# Replacements in a minibinder for a lipocalin-family protein

The target is a lipocalin/cytosolic fatty-acid binding domain-containing protein from Obtectomera, possibly a single domain of it.

Target sequence: MAYLGKQYKYVRSENFEEFVNSCGLSEEQAKGYINFKPCQKLMKDGDRYVYTTTSDQWNRELVFKSGVEFDERIGDFDSKTVITVDGNVMTQVQKFDDGKVITFKREFNGNDLVVTITNSSWDGVAKRFYKV

Starting binder sequence: MSEAERYREARRLARRLLRKIRRAKTPEEAKSYIYQFANIMFNNGYDQRLAHRYIKILLEEARERYGLDSSFLVGYYIFF

Here is the predicted structure of the unmutated complex.
């Protein structure tokens, strides 16, 4: 999988502010999220994956097995999360206690990464675009 | 490292960085200590709920002293 280990840098978004506003976040959190533009990298380590997001001063790693549900803490929220890697597509599904479902579909196409985002409580679609 | 040892280390680190925030000269310096704590906690196998609890304490101190909000920490709160 040729995209493993490449660092994808933020380029632009479509409808991302609308998606963020659909999330029920505080005004402070929504402002931060709208302006958050990390680099992304996916690595494979044996039977697990390491997903890294990086900004100017800090980074975060998430270790997961493809298709295996785990508990993900997101601020004050808890999600039952499944991340599936199938070829060049990484799909993350977050299920929250209130029934909300948020999906991030990451498509790695050579030096380009497109992230498609949906929220079950919102009828729109957002996209974020990244490149090596 | 045991869970008990990780808890004690997290507490010691949080207390040390809280003192540094209290002594900081600028909002940027205070922010850097919160980043330092978060980077250590999230990248070294510490419990995420414990990390979030201490981050809230550190942020509250920085908010009282410098008016900082949590918007700069969104990468640790929302996964992409």
């Amino acid at each position: 999988m040729a995209y493993l280990g490449k660092q994808y840098k933020y380029v632009r978004s479509e409808n991302f502010e609308e998606f963020v506003n659909s999330c029920g976040l505080s005004e402070e959190q929504a402002k931060g999220y709208i302006n958050f533009k990390p680099c992304q990298k996916l690595m494979k380590d044996g039977d697990r994956y390491v997903y890294t997001t990086t900004s100017d001063q800090w980074n975060r790693e998430l270790v997961f097995k493809s298709g295996v549900e785990f508990d993900e803490r997101i601020g004050d929220f808890d999600s039952k999360t499944v991340i599936t890697v199938d070829g060049n597509v990484m799909t993350q599904v977050q299920k929250f206690d209130d029934g909300k479902v948020i999906t991030f579909k990451r498509e790695f196409n050579g030096n380009d990464l497109v992230v498609t985002i949906t929220n079950s409580s919102w009828d729109g679609v957002a996209k974020r675009f990244y490149k090596v | 490292m045991s869970e008990a040892e990780r808890y004690r280390e997290a507490r010691r680190l949080a207390r040390r960085l809280l003192r540094k925030i209290r002594r900081a000269k600028t909002p940027e310096e205070a922010k850097s200590y919160i980043y330092q704590f978060a980077n250590i906690m999230f990248n070294n196998g510490y419990d995420q709920r414990l990390a979030h609890r201490y981050i809230k304490i550190l942020l509250e101190e920085a908010r009282e002293r410098y008016g900082l909000d949590s918007s700069f920490l969104v990468g640790y709160y929302i996964f992409f």

All structures and outcomes here are computed predictions, not experimental measurements.

## Q48W, Y76F, F79L

Problem: With the starting binder as the baseline, how do Q48W, Y76F and F79L fare?

Solution: The mutant ranks worse and is dropped. In the baseline, binder Gln48 rests on target Arg73, Tyr76 on target Trp58, and Phe79 on target Tyr51, Leu62 and Glu72. The mutant has no reliable pose, so its contacts are unknown.

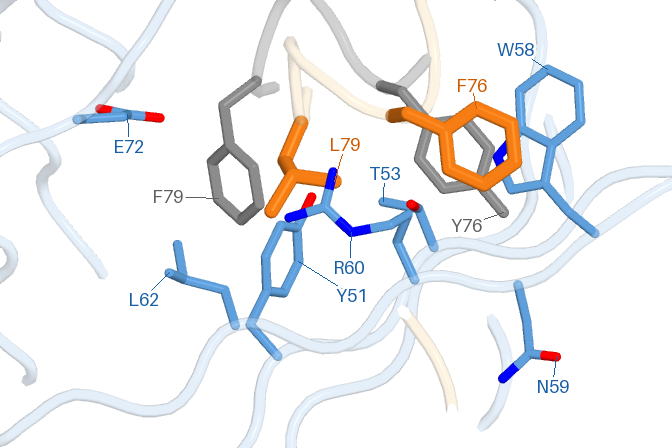
F79L and Y76F are shown near target Tyr51, Trp58 and Leu62, with old side chains gray, new ones orange and target residues blue. Dashes in these pictures mark polar contacts in a single prediction; the text follows the consensus of the predictions, so the two can differ.

## Y35L, D69R, F80M

Problem: What do Y35L in helix 2 and the loop replacements D69R and F80M do?

Solution: They rank worse, leaving the baseline unchanged. Binder Tyr35 lies against target Gln57 and Trp58, and Phe80 against target Tyr33 and Phe36. Arginine at 69 could relieve repulsion from target Glu28, but without a dependable pose any benefit remains unseen.

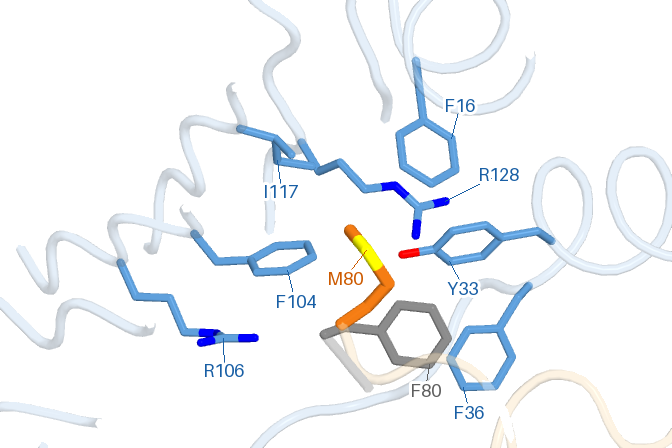
F80M appears with target Tyr33, Phe36 and Phe104.

## R63N, S71K, I78Y

Problem: How does the binder respond to R63N, S71K and I78Y?

Solution: It ranks far worse, and its placement becomes uncertain. Neutral asparagine cannot reproduce binder Arg63's salt bridge to target Glu28, and tyrosine may be too bulky where Ile78 meets target Tyr33. Binder Ser71 only grazes the target in the baseline, which stays.

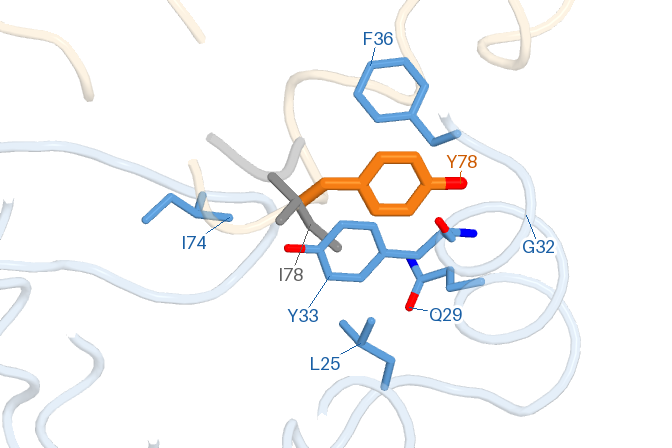
I78Y is drawn among target Leu25, Tyr33 and Ile74.

## K56R, Y77G, F80H

Problem: Where do K56R, Y77G and F80H place the mutant?

Solution: It ranks worse, so the baseline stands. Arginine retains the charge that pairs binder Lys56 with target Asp76. Glycine removes Tyr77's packing against target Gly75 and may loosen helix 4, while histidine makes binder position 80 more polar. No convincing pose emerges to check these ideas.

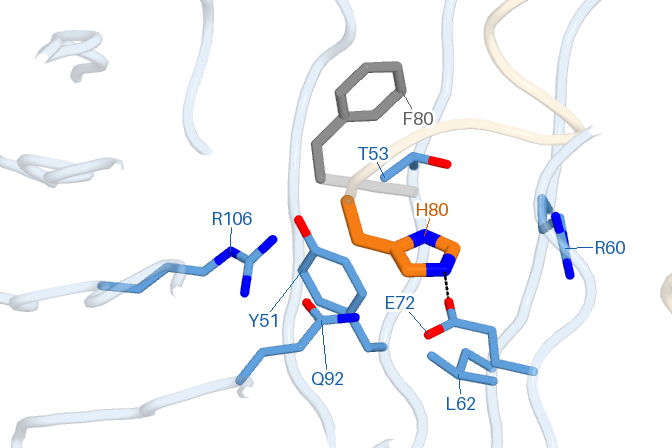
F80H is shown beside target Tyr51, Gln92 and Arg106.

## S70K, S71L, F79V

Problem: What follows from the loop replacements S70K, S71L and F79V?

Solution: A worse ranking follows, and none is kept. Binder Ser70 hydrogen-bonds to target Glu28 through both backbone and side chain. Enlarging it and its neighbor may crowd the loop, while valine removes the ring that meets target Tyr51. The pose is too uncertain to tell.

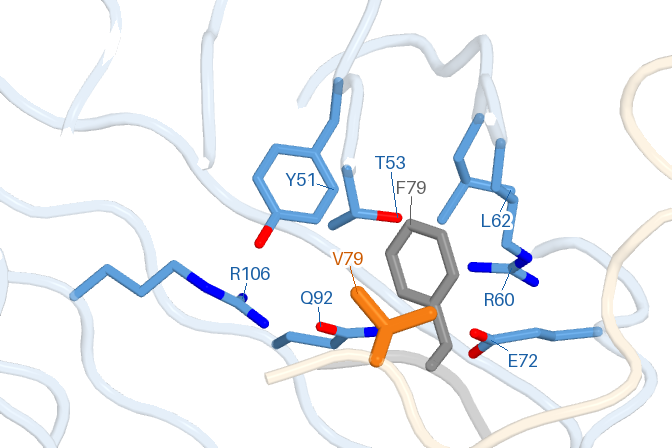
F79V appears near target Tyr51, Leu62 and Glu72.

## F42V, F72K, I78L

Problem: How do F42V, F72K and I78L compare with the baseline?

Solution: They rank far worse and are discarded, with no trustworthy pose. Binder Phe42 only brushes target Arg60, and Phe72 has no lasting target contact, so these rings may support the binder's own fold. Leucine also reshapes the side chain facing target Tyr33.

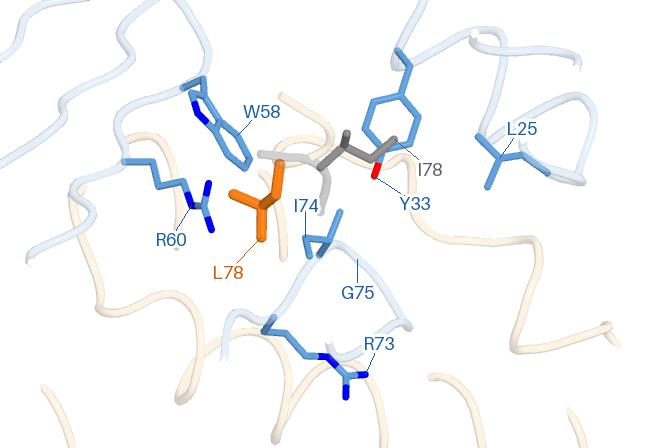
I78L is drawn with target Leu25, Tyr33 and Ile74.

## L73E, F79L, F80Y

Problem: What happens with L73E, F79L and F80Y near the C-terminus?

Solution: The mutant ranks far worse, and the baseline holds. Binder Leu73 has no consistent target contact, while Phe79 and Phe80 lean on target aromatic rings. The added charge and hydroxyl may suit this hydrophobic segment poorly, though the pose is unresolved.

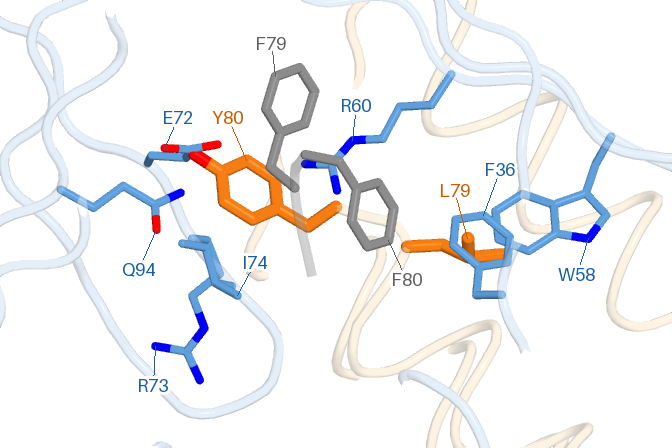
F80Y and F79L are overlaid on the baseline pose near target Phe36, Arg60 and Ile74.

## Y76K, Y77L, F79G

Problem: What do Y76K and Y77L in helix 4 do alongside F79G?

Solution: The mutant ranks far better and becomes the baseline. Binder Lys76 lies against target Phe36 and Trp58, giving up Tyr76's backbone hydrogen bond to target Arg60. Binder Leu77 keeps the backbone hydrogen bond to target Gly75 and now meets Trp58, as does binder Phe42. Gly79 leaves Phe79's contacts behind and only skims target Tyr33 and Phe36.

Binder Phe80 now sits against target Gln92 and Phe104, and Ile78 among target Leu25, Gln29, Tyr33 and Ile74. Shedding these rings plausibly lets the tail settle differently, but no single replacement can be credited.

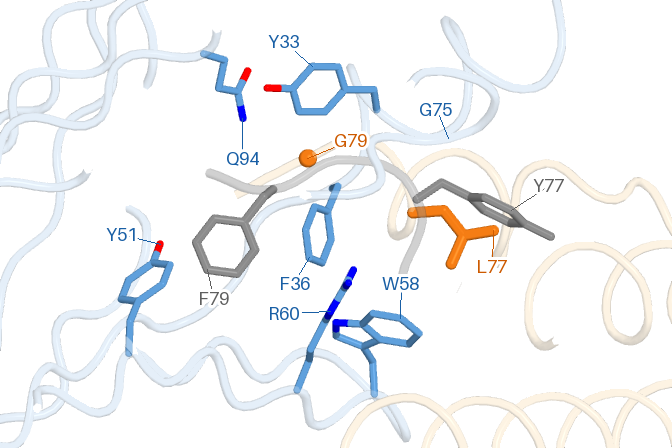
F79G and Y77L are shown with target Tyr33, Phe36, Trp58 and Gly75.

## F37Y, E61Y, F80S

Problem: How does the binder fare with F37Y, E61Y and F80S?

Solution: It ranks far worse, and the baseline stays. Binder Ser80 trades Phe80's packing for contact with target Phe36 and Pro38 and hydrogen bonds to target Gln40, Arg106, Arg128 and Tyr130. The salt bridge from binder Arg63 to target Glu28 disappears. Positions 37 and 61 engage the target neither before nor after, so any effect of theirs is probably indirect.

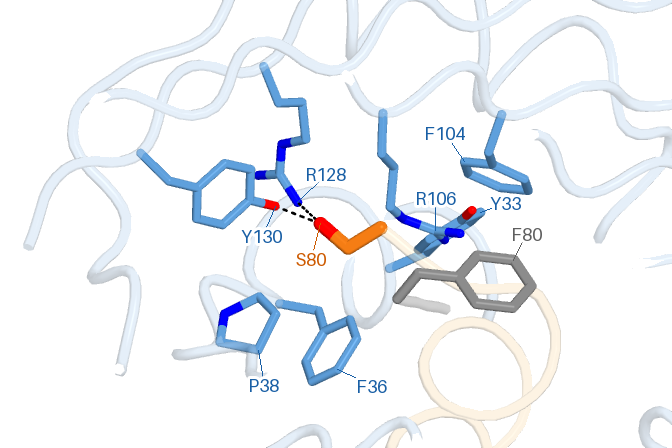
F80S appears among target Phe36, Arg106, Arg128 and Tyr130.

## D69E, G79V, F80W

Problem: What comes of the loop replacements D69E, G79V and F80W?

Solution: They rank far worse and are set aside. Binder Glu69 preserves the salt bridge to target Lys31. Val79 reaches target Arg60, and Trp80 meets target Tyr33, Ile74 and Phe104, but binder Ile78 loses target Gln29. The extra bulk may displace the tail.

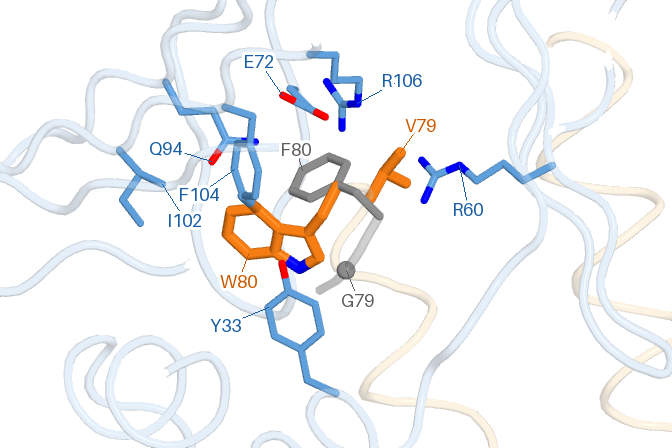
F80W and G79V are drawn near target Tyr33, Arg60 and Phe104.

## A38H, L73G, L77I

Problem: Where do A38H, L73G and L77I leave the ranking?

Solution: Far worse is the result, so the baseline remains. Binder Leu73 and Leu77 both press on target Trp58, which Ala38 lightly touches. Removing one leucine, reshaping the other and adding histidine may spoil that cluster, though no clear pose confirms it.

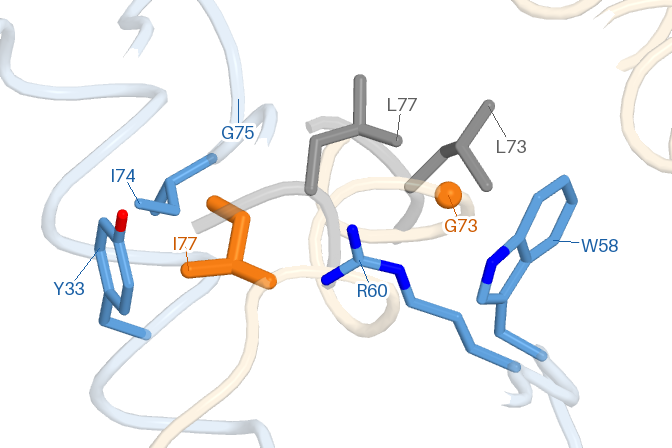
L77I and L73G are shown beside target Trp58 and Gly75.

## K56R, S70A, L77F

Problem: How does the combination of K56R, S70A and L77F rank?

Solution: It ranks far worse and is dropped. Arginine could still pair with target Asp76, and alanine retains the backbone that bonds to target Glu28. Phenylalanine may fit against target Trp58 less well than binder Leu77, but the mutant's placement is uncertain.

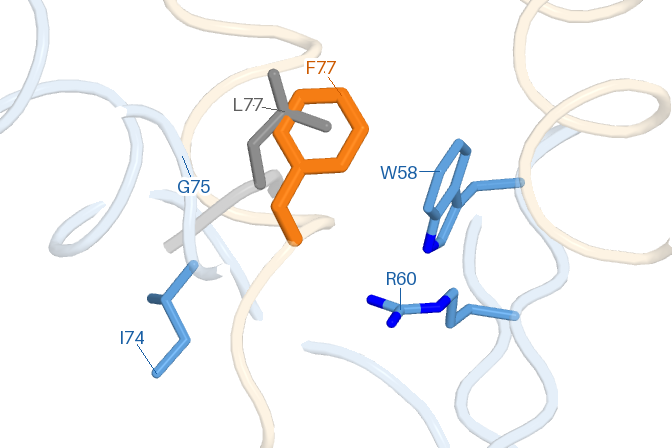
L77F appears with target Trp58, Ile74 and Gly75.

## K76Y, L77Y, G79Q

Problem: What happens when K76Y and L77Y restore the starting tyrosines alongside G79Q?

Solution: The mutant ranks far worse, leaving the baseline intact. Binder Tyr76, Tyr77 and Gln79 form hydrogen bonds to target Asn59, Asp76 and Thr53, respectively. Yet binder positions 73 and 77 both lose target Trp58, suggesting that this packing matters more than the added polar contacts.

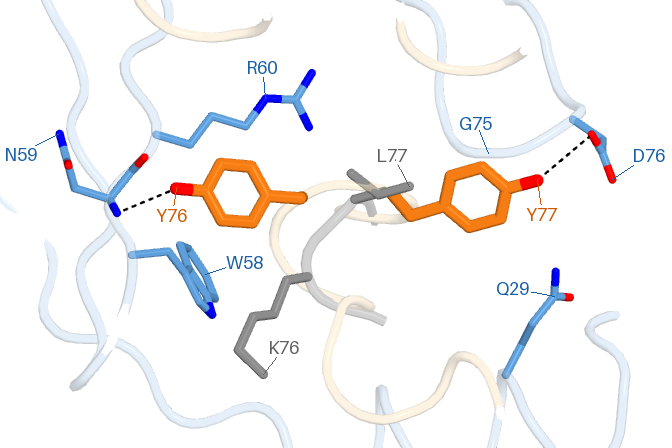
K76Y and L77Y are shown near target Trp58, Asn59 and Asp76, with the baseline overlaid on the mutant pose.

## S70G, I78Q, F80L

Problem: What is the effect of S70G, I78Q and F80L?

Solution: They rank far worse, and none carries forward. Glutamine puts a polar group where binder Ile78 nestles among target Leu25, Tyr33 and Ile74, a likely mismatch. Glycine may loosen the loop at target Glu28, and leucine removes the ring facing target Phe104. The new contacts cannot be reliably modelled.

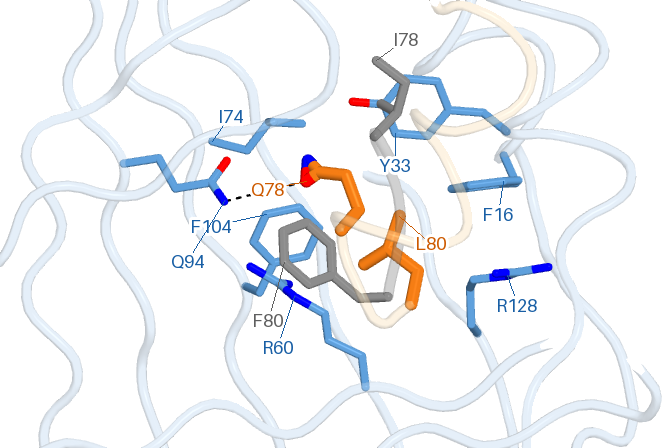
F80L and I78Q are drawn among target Tyr33, Ile74 and Phe104.

## Y35F, K56R, L77Q

Problem: How do the helix replacements Y35F, K56R and L77Q fare?

Solution: The ranking is far worse, and the baseline stays. Binder Phe35 and Arg56 keep their predecessors' contacts. Gln77, however, leaves target Trp58 and Gly75 for Tyr33 and Ile74, while binder Ile78 shifts from target Leu25 toward Tyr51 and Leu62. This rearrangement makes L77Q the likeliest cause, though it is not isolated.

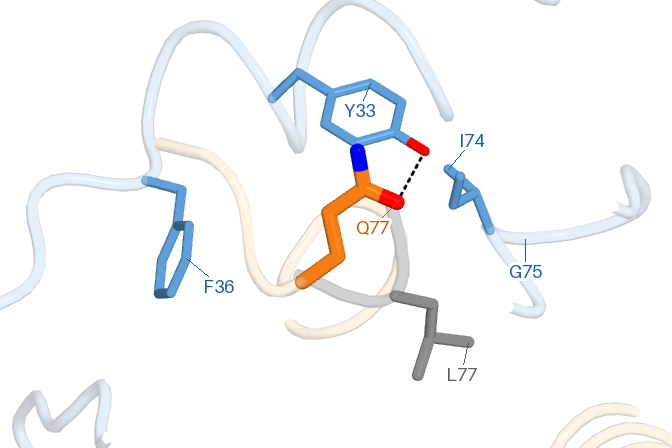
L77Q is shown near target Tyr33, Ile74 and Gly75, with the baseline overlaid on the mutant pose.

## D69M, I78T, F80Q

Problem: What do D69M, I78T and F80Q do together?

Solution: They rank far worse and are discarded. Methionine cannot make binder Asp69's salt bridge to target Lys31. Threonine offers less hydrophobic surface to target Leu25 and Ile74, and glutamine replaces the ring beside target Phe104. Lacking a credible pose, the cause stays open.

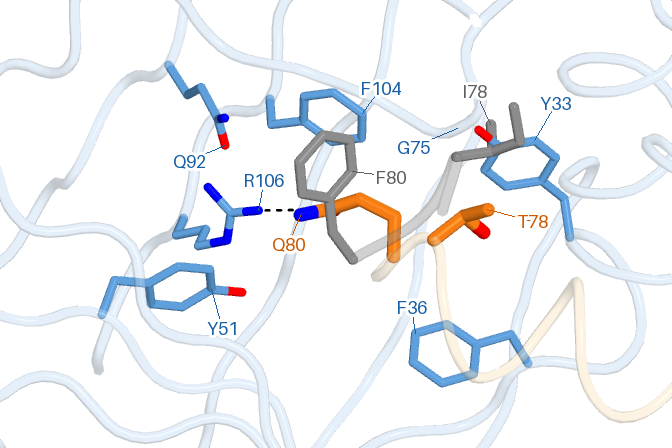
F80Q and I78T appear with target Tyr33, Gln92 and Phe104.

## S32A, N39L, L77Y

Problem: How does the binder rank with S32A, N39L and L77Y?

Solution: It ranks far worse, with no settled pose, so the baseline holds. Leucine cannot supply binder Asn39's hydrogen bonds to the backbone of target Gln57 and Asn59. Tyrosine at 77 may again forfeit target Trp58. Binder Ser32 has only slight contact to lose.

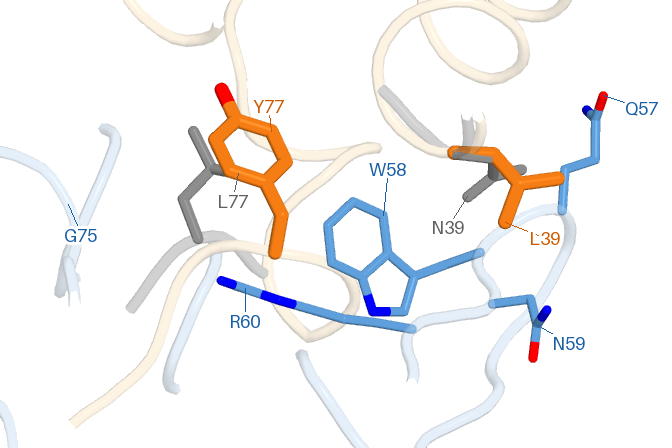
L77Y and N39L are overlaid on the baseline pose beside target Gln57, Trp58 and Asn59.

## R63K, D69L, L73F

Problem: What results from R63K, D69L and L73F?

Solution: This mutant ranks far worse and is dropped. Lysine keeps binder Arg63's charge but has less reach toward target Glu28, leucine cannot pair with target Lys31, and phenylalanine may crowd target Trp58. These remain guesses because the pose is unreliable.

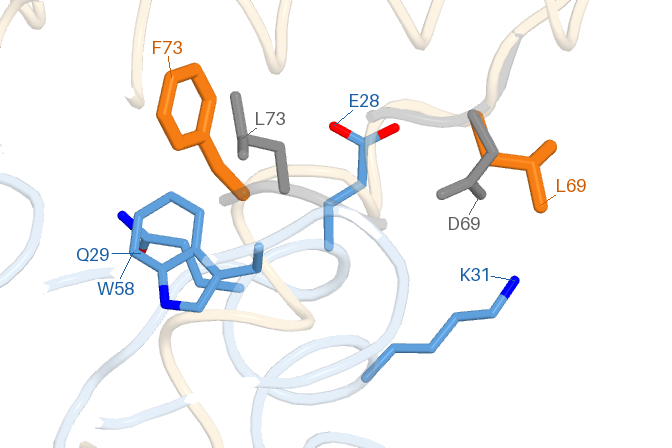
D69L and L73F are overlaid on the baseline pose near target Glu28, Lys31 and Trp58.

## M1E, Y46F, F80S

Problem: How does F80S fare when joined by M1E and Y46F?

Solution: The mutant ranks better and becomes the baseline. Binder Ser80 exchanges Phe80's packing for a hydrogen bond to target Gln92 and a backbone hydrogen bond to target Arg106. Binder positions 1 and 46 make no lasting target contact, before or after. Since F80S also occurs in a mutant that ranks far worse, its value seems to depend on context, and the contacts do not explain the companions' role.

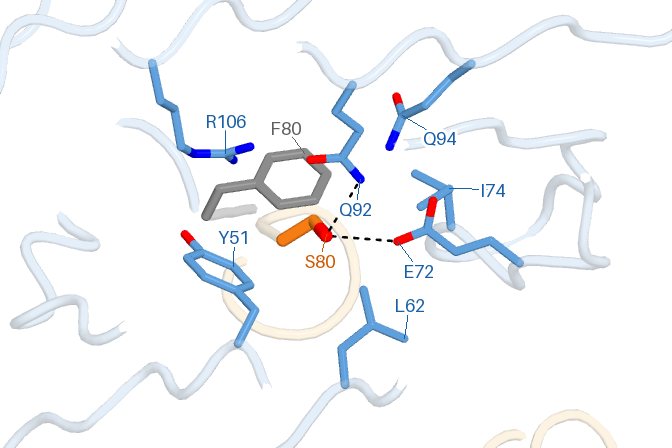
F80S is drawn with target Gln92, Gln94 and Arg106.

## What this target wants from a binder

The best design carries M1E, Y46F, Y76K, Y77L, F79G and F80S. It ranks far better than the start, with a confidently predicted interface.

Final binder sequence: ESEAERYREARRLARRLLRKIRRAKTPEEAKSYIYQFANIMFNNGFDQRLAHRYIKILLEEARERYGLDSSFLVGKLIGS

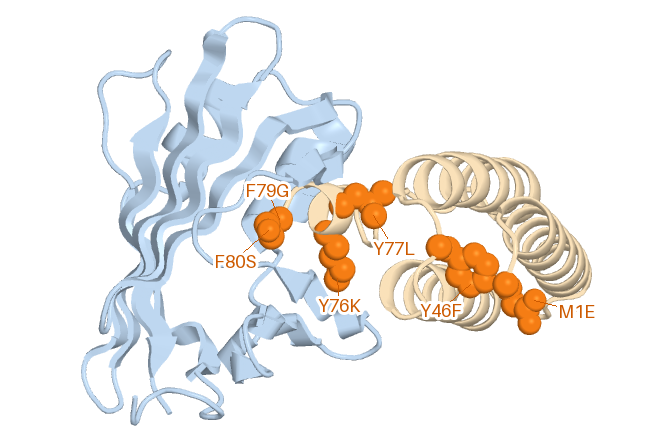
The final complex shows the target in pale blue, the binder in pale orange and side chains that differ from the start as orange spheres.

The predictions favor a cluster around target Trp58, with aromatic rings at binder positions 35 and 42, leucines at 73 and 77, and lysine's long chain at 76. They also favor hydrophobic Ile78 against target Leu25, Tyr33 and Ile74, followed by tiny Gly79 and, in the right context, a small polar Ser80.

Around this core, the preferred design uses binder Asn39 and Asn43 to hydrogen-bond to the target backbone. Binder Arg49, Lys56, Arg63 and Asp69 pair with target Asp78, Asp76, Glu28 and Lys31, respectively.

The predictions disfavor mutants that replace Leu77 or Ile78, enlarge Gly79, or remove the charge at binder position 63 or 69. Because replacements always come in groups, these are patterns rather than isolated effects. Extra hydrogen bonds that cost packing on target Trp58 appear to be a poor trade.